# A minibinder for a ribonuclease P protein

Target, the ribonuclease P protein component from Arachidicoccus soli: MSVMSQKNTYPRGEKLKSRKAINNLFLERKSFLVSPVRVYYSIRPADIGNVQAGFGSTKKYFKHAVKRNLIKRRMREAYRTQKQDLLAWAMTEHQQIDLFFLYGDNQIIDFAEIQSKIFTTLQKLIHQFDKQQKS

Starting design, a 79-residue minibinder: SQEHMDIMFALAFLDVVRENGGLSTYLRLQRKMEAGEMTIDEAAEILAKYAPEFTPAEVRRAVKIGLELIDVDFPGADQ

Predicted starting complex, target first:
Amino acid sequence: MSVMSQKNTYPRGEKLKSRKAINNLFLERKSFLVSPVRVYYSIRPADIGNVQAGFGSTKKYFKHAVKRNLIKRRMREAYRTQKQDLLAWAMTEHQQIDLFFLYGDNQIIDFAEIQSKIFTTLQKLIHQFDKQQKS
Amino acid sequence: SQEHMDIMFALAFLDVVRENGGLSTYLRLQRKMEAGEMTIDEAAEILAKYAPEFTPAEVRRAVKIGLELIDVDFPGADQ
């Protein structure tokens, strides 16, 4: 690549010829279920790797905000205390990982069970991402 | 399912908003909408500047899905 590399960029508007392709390339998330928690995730290269996570519940299962907030807090705490292996993987492999954990059951499981489900989810992510990076 | 596709659409919007520096605004407006202090239309109008790839109708749809189906929390202390 010649000395022109820093000037050879495509404005975002000029690449809108395939908005669907752009969204699939940069914004597409995949998901899997470890009942009752579904994770939506994406991964992309980054100079400094990191993991960001969001948490949610659906209003169709819980009409009262207190229960929705309890579920979010439990998932957030379970993630916070168990994210270290995934974060280390992301930093070593120079990847940005974006996660969203969605709770999809009408019963609130106890915290120990949430911890177990989040742990399983995180281990599956590391395994899947490690396989994908070796291809 | 339609719910799954709606969630994916809302997350795609959020990814664009975050990339354009609007994450803290999104979280603040979500709280205001939940408290009844702001309408979906008002929040969408503010958030549209962070998502130029989305039409105004798409912004309103994504904001409505985020309010009605999912909450997003990106705690700095929880990272």

The site on the target centered on strands bearing Tyr40, Phe55, Phe100 and Leu102. Around them lay many basic residues, including helical Arg19, Arg68, Lys72 and Arg76, and loop residues Arg29, Lys59 and Lys60. The starting binder met this surface mainly with helix 1, helix 4 and the loop after helix 4.

All structures and binding outcomes here came from computation, not experiment.

## Trial 1: I70F

The predicted effect of I70F, in helix 4, was neutral relative to the starting design. Isoleucine had packed against the target's Phe100; phenylalanine did the same and also reached Thr58. The extra contact brought no evident benefit, and isoleucine stayed.

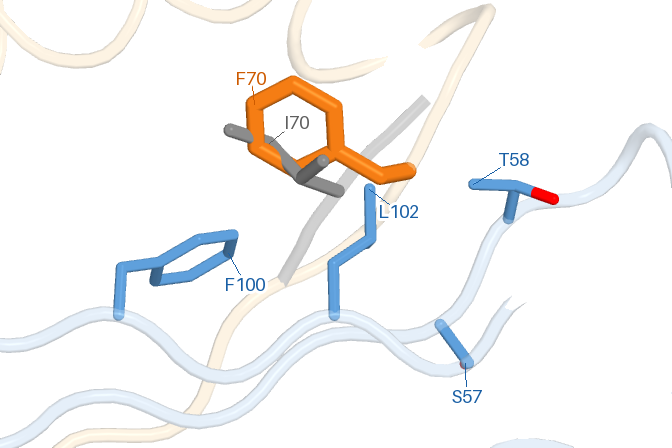
I70F near target Thr58 and Phe100, with the old side chain gray, the new one orange and target residues blue. Here and below, any dashes link polar atoms that lie close in one sampled model; the discussion ignores those that don't recur across predictions.

## Trial 2: H4W/D71Y

H4W/D71Y was strongly disfavored by the calculation and was discarded. His4, in helix 1, had packed against and hydrogen-bonded to the target's Tyr40, while Asp71, in the loop after helix 4, had formed a salt bridge with target Lys72. The variant could not be placed reliably on the target. Added bulk or lost charge may have been responsible, but neither mutation was tested alone.

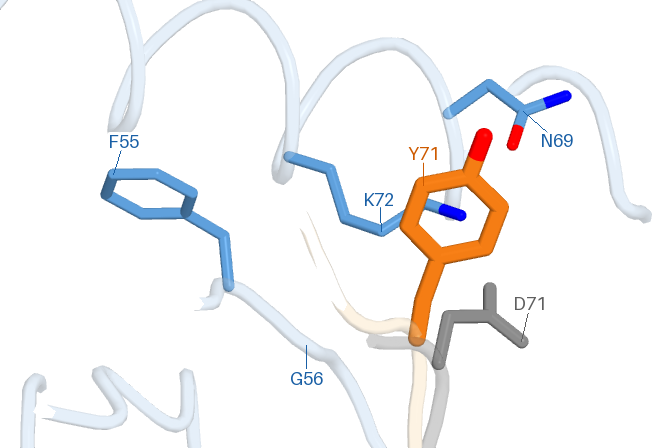
D71Y, with the variant overlaid on the earlier pose, near target Asn69 and Lys72.

## Trial 3: L67Y/I70F

L67Y/I70F, both in helix 4, came out about level by the score, so the starting design remained. Tyr67 preserved leucine's backbone hydrogen bond to the target's Lys59, and Phe70, like isoleucine, rested on target Phe100. The larger rings had found no new partners.

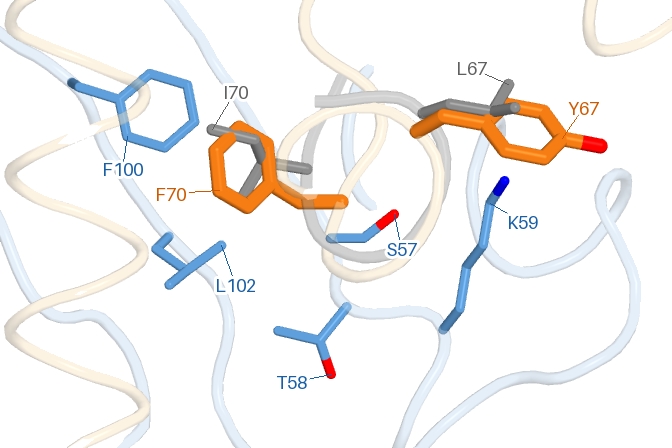
L67Y/I70F beside target Lys59 and Phe100.

## Trial 4: R18E/D71I

R18E/D71I was computed to be highly unfavorable and was dropped. In helix 1, Glu18 kept arginine's hydrogen bond to the target's Gln52 and removed a like-charge approach to Arg29, but lost the salt bridge to Asp98. Ile71 still lay against target Lys72 but could not pair with its charge. The pose also shifted. Losing both ion pairs probably hurt, though their shares could not be separated.

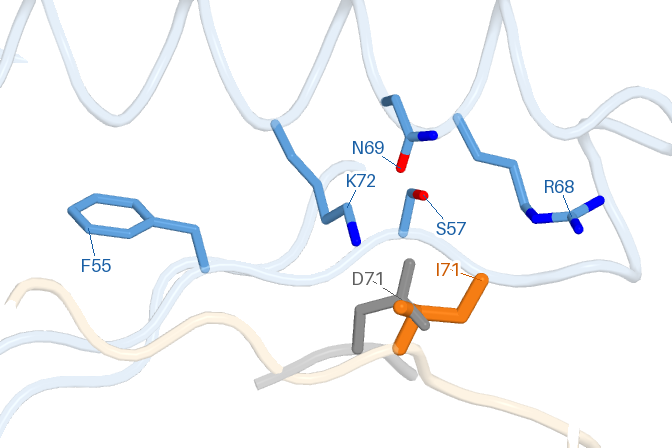
D71I near target Arg68, Asn69 and Lys72.

## Trial 5: H4N/L67Y

H4N/L67Y was favored by the calculation and became the best design so far. The smaller Asn4 retained histidine's packing and hydrogen bond with the target's Tyr40, and Tyr67 retained the backbone bond to target Lys59. The gains appeared elsewhere: binder Met8 reached target Lys30, and binder Ile70 reached target Leu102. The pair may have let the helices settle more closely, but neither mutation could be credited alone.

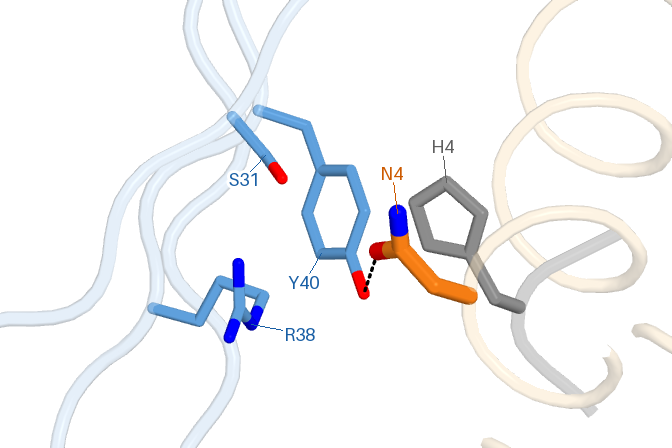
H4N beside target Ser31, Arg38 and Tyr40.

## Trial 6: I70Y

I70Y was inferior by the score to the best design so far and was not kept. Isoleucine had touched both Phe100 and Leu102 of the target, whereas tyrosine touched only Phe100. A rigid ring with a polar tip may have suited this hydrophobic patch poorly.

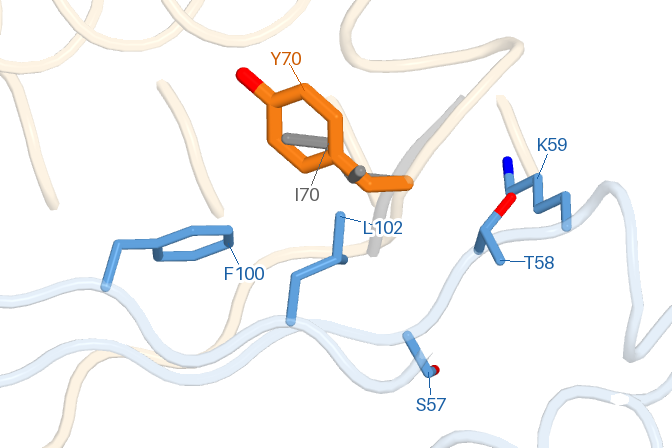
I70Y near target Phe100 and Leu102.

## Trial 7: E34W/V72Y

E34W/V72Y made little predicted difference, and neither mutation was adopted. In helix 2, Trp34 traded glutamate's salt bridges with the target's Lys59 and Arg68 for packing on Lys59. Tyr72, in the loop, lay against target Phe100 as valine had. Other contacts were reshuffled: binder Asp73 gained packing on target Phe55 and Lys72, for example, while binder Phe74 left target Ala53.

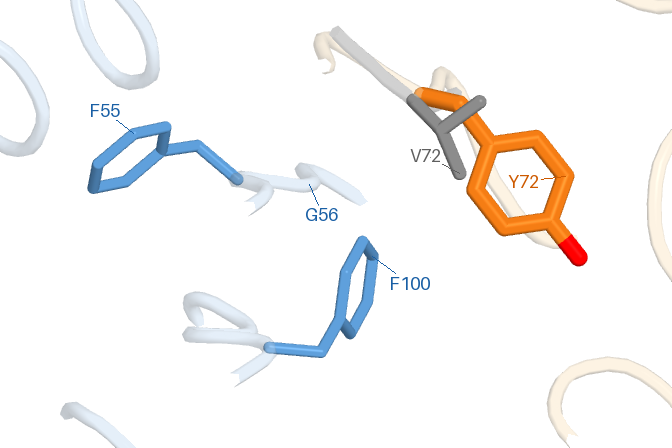
V72Y beside target Phe55, Gly56 and Phe100.

## Trial 8: Y67L/P75D

The predicted effect of Y67L/P75D was negative, and both were set aside. Leu67 kept the backbone bond to the target's Lys59. Pro75, in the loop, had packed on target Phe55 and Arg76; aspartate left Arg76 but added packing on Tyr79, a backbone bond with Ala53 and a salt bridge with Lys83. Binder Ile70 lost target Leu102. The new polar contacts apparently failed to offset the loss of proline's rigidity, the tyrosine, or both.

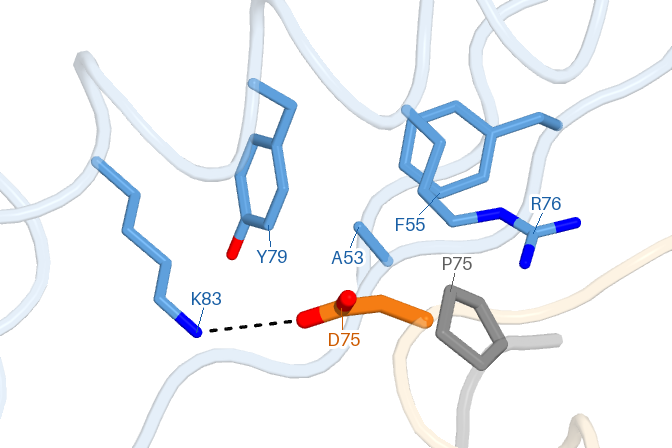
P75D among target Ala53, Phe55, Arg76, Tyr79 and Lys83.

## Trial 9: E34W

E34W alone was computed to be unfavorable, so glutamate stayed. Packing on the target's Lys59 again replaced the salt bridges to Lys59 and Arg68. Binder Glu19 also lost its bridge to target Arg44, and binder Ile70 its contact with Leu102. An acid seemed the better match for these basic residues, and V72Y may have masked the cost in trial 7.

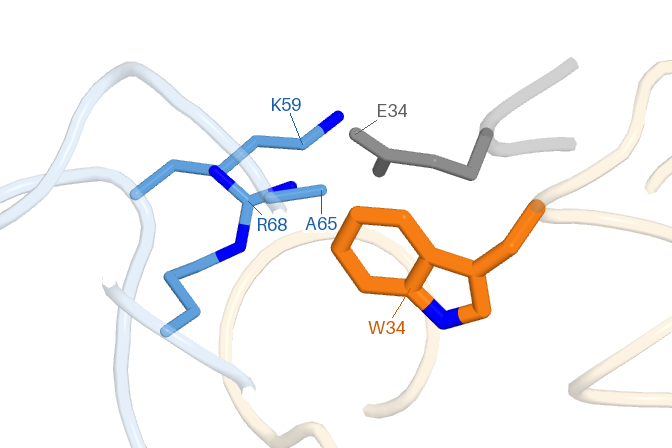
E34W near target Lys59, Ala65 and Arg68.

## Trial 10: I70M

I70M was superior by the score and became the best design so far. Methionine kept isoleucine's contact with the target's Phe100, gave up Leu102 and formed a backbone-to-backbone hydrogen bond with Ser57. Nearby, binder Tyr67 exchanged its backbone bond to target Lys59 for packing and another hydrogen bond, and binder Glu68 took over Leu69's backbone pairing with that lysine. A flexible, unbranched side chain probably let this segment fit the target loop better than isoleucine or the aromatic residues had.

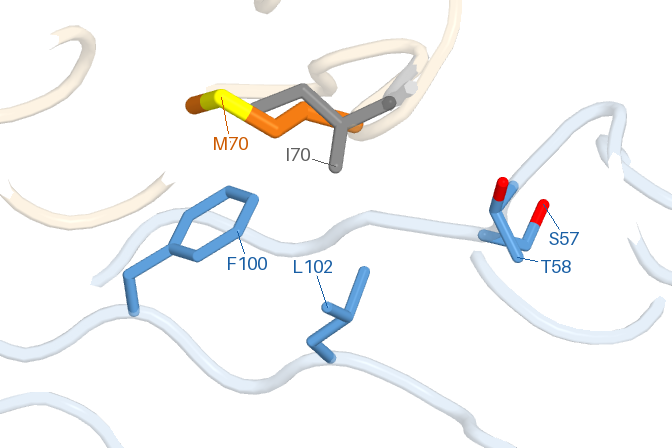
I70M near target Ser57, Thr58, Phe100 and Leu102.

## Trial 11: N4M

N4M was computed to be essentially neutral and was not carried forward. Methionine packed on the target's Arg38 and Tyr40, as asparagine had, but lacked the hydrogen bond to Tyr40. Binder Glu53 gained a contact with target Ser18. The hydrogen bond thus seemed dispensable when packing was preserved.

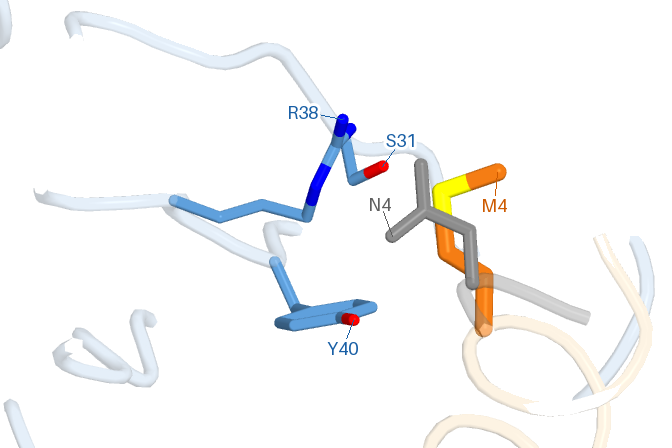
N4M beside target Arg38 and Tyr40.

## Trial 12: M8T/A77R

M8T/A77R was disfavored by the calculation and was abandoned. From helix 1, Met8 had packed against the target's Phe26, Arg29, Lys30 and Tyr40; the short threonine only grazed that region. Binder Glu68 also lost its backbone pairing with target Lys59. Loop position 77 made no lasting contact as alanine or arginine, so lost methionine packing was the likelier cause, although extra positive charge could have contributed.

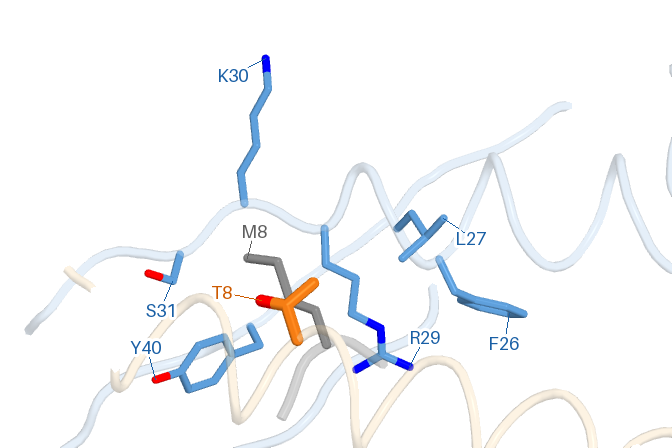
M8T among target Phe26, Arg29, Lys30 and Tyr40.

## Trial 13: E68Y/L69K

The predicted effect of E68Y/L69K, in helix 4, was positive, making this the best design so far. Tyr68 kept glutamate's backbone bonds to the target's Thr58 and Lys59, and Lys69, like leucine, hardly met the target. Elsewhere, binder Ile7 gained target Leu102 and binder Asp73 gained target Phe55, while binder Glu3 lost its salt bridge to target Lys60. The mutated residues' own contacts did not explain the improvement.

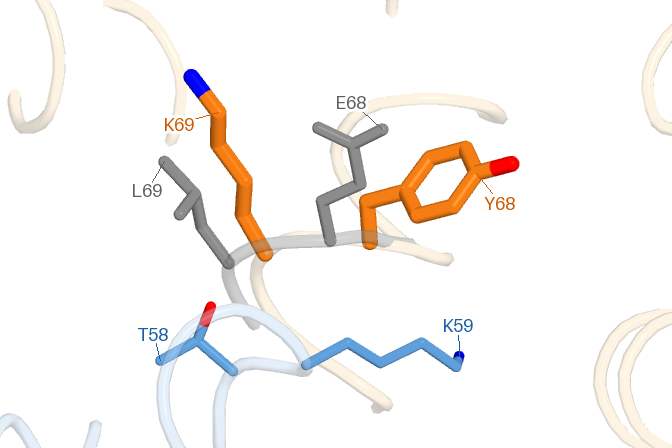
E68Y/L69K beside target Thr58 and Lys59.

## Trial 14: F54R/D73N

F54R/D73N proved inferior by the score and was not retained. Phe54, in a binder loop, had packed on the target's Ile22, whereas arginine found no stable partner. Asn73 kept aspartate's backbone pairing with target Phe55, but lost its packing on Phe55 and Lys72 and reduced the Arg76 salt bridge to a hydrogen bond. Binder Met5 and Met8 also left target Phe26. Either mutation could have been costly.

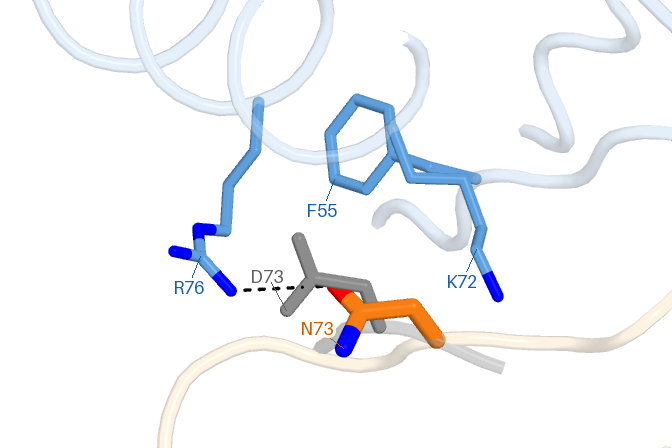
D73N near target Phe55, Lys72 and Arg76.

## Trial 15: I7W/D73M

I7W/D73M was computed to be markedly unfavorable and was rejected. In helix 1, Trp7 added the target's Phe100 to isoleucine's contacts with Tyr40 and Leu102. Met73 kept the backbone pairing with target Phe55 but merely packed against Arg76, without a salt bridge. Binder Arg18 lost its bond to target Gln52, and binder Glu34 its bridge to Arg68. Tryptophan's bulk may have disturbed the fit, compounding the lost charge.

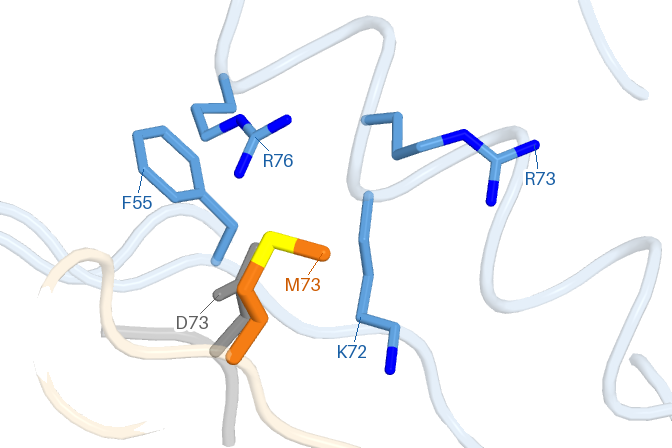
D73M near target Phe55, Lys72 and Arg76.

## Trial 16: N4D/M70I

The predicted effect of N4D/M70I was strongly negative, so the best design so far stood. Asp4 kept the hydrogen bond to the target's Tyr40 but no longer packed on it or Arg38. Ile70 still touched target Phe100, yet the backbone bond to Ser57 disappeared, as did binder Tyr68's bonds to target Thr58 and Lys59. This agreed with trial 10, although N4D may have shared the blame.

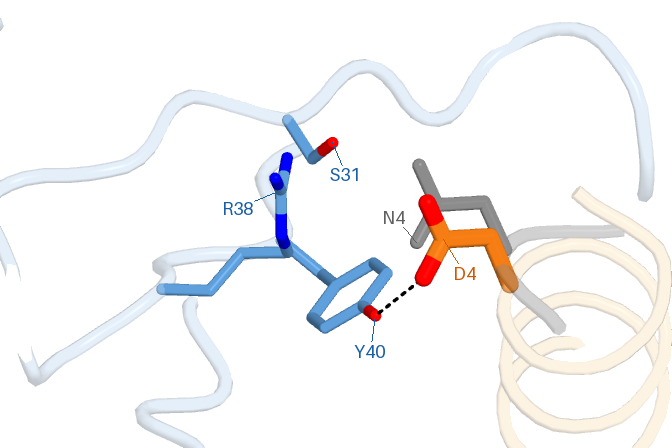
N4D beside target Ser31, Arg38 and Tyr40.

## The final design

The best design overall came from trial 13 and carried H4N/L67Y/E68Y/L69K/I70M. It was far superior to the start by the score, and its interface was predicted with confidence.

Final sequence: SQENMDIMFALAFLDVVRENGGLSTYLRLQRKMEAGEMTIDEAAEILAKYAPEFTPAEVRRAVKIGYYKMDVDFPGADQ

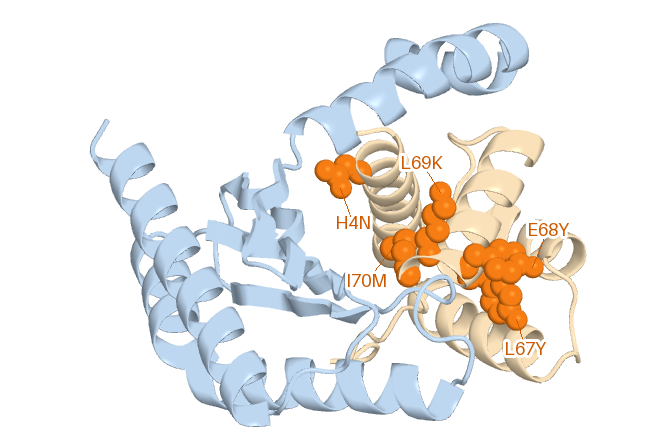
The final complex, with the target pale blue, the binder pale orange and side chains that differ from the start as orange spheres.

## What the predictions favored

Along binder helix 1, the predictions favored moderately sized side chains packed around the target's Tyr40: asparagine or methionine at position 4, with Ile7, Met8 and Leu11. In helix 4, they favored flexible Met70 against target Phe100, with the backbone of positions 67, 68 and 70 bonded to the target loop from Ser57 to Lys59. Tyr67, Tyr68 and Lys69 accompanied gains, but only in paired mutations.

Around this core, the favored designs matched charges: binder Glu34 with target Lys59 and Arg68, binder Asp71 with Arg68 and Lys72, binder Asp73 with Arg76, and binder Arg18 with Asp98. Binder Phe54 and Pro75 supplied nonpolar packing from the loops.

The calculations argued against removing those salt bridges, shortening Met8, or placing tyrosine at 70 or tryptophan at 4 or 7, although only the warnings at 34 and 70 rested on single mutations. Larger side chains and additional contacts did not by themselves improve predicted binding.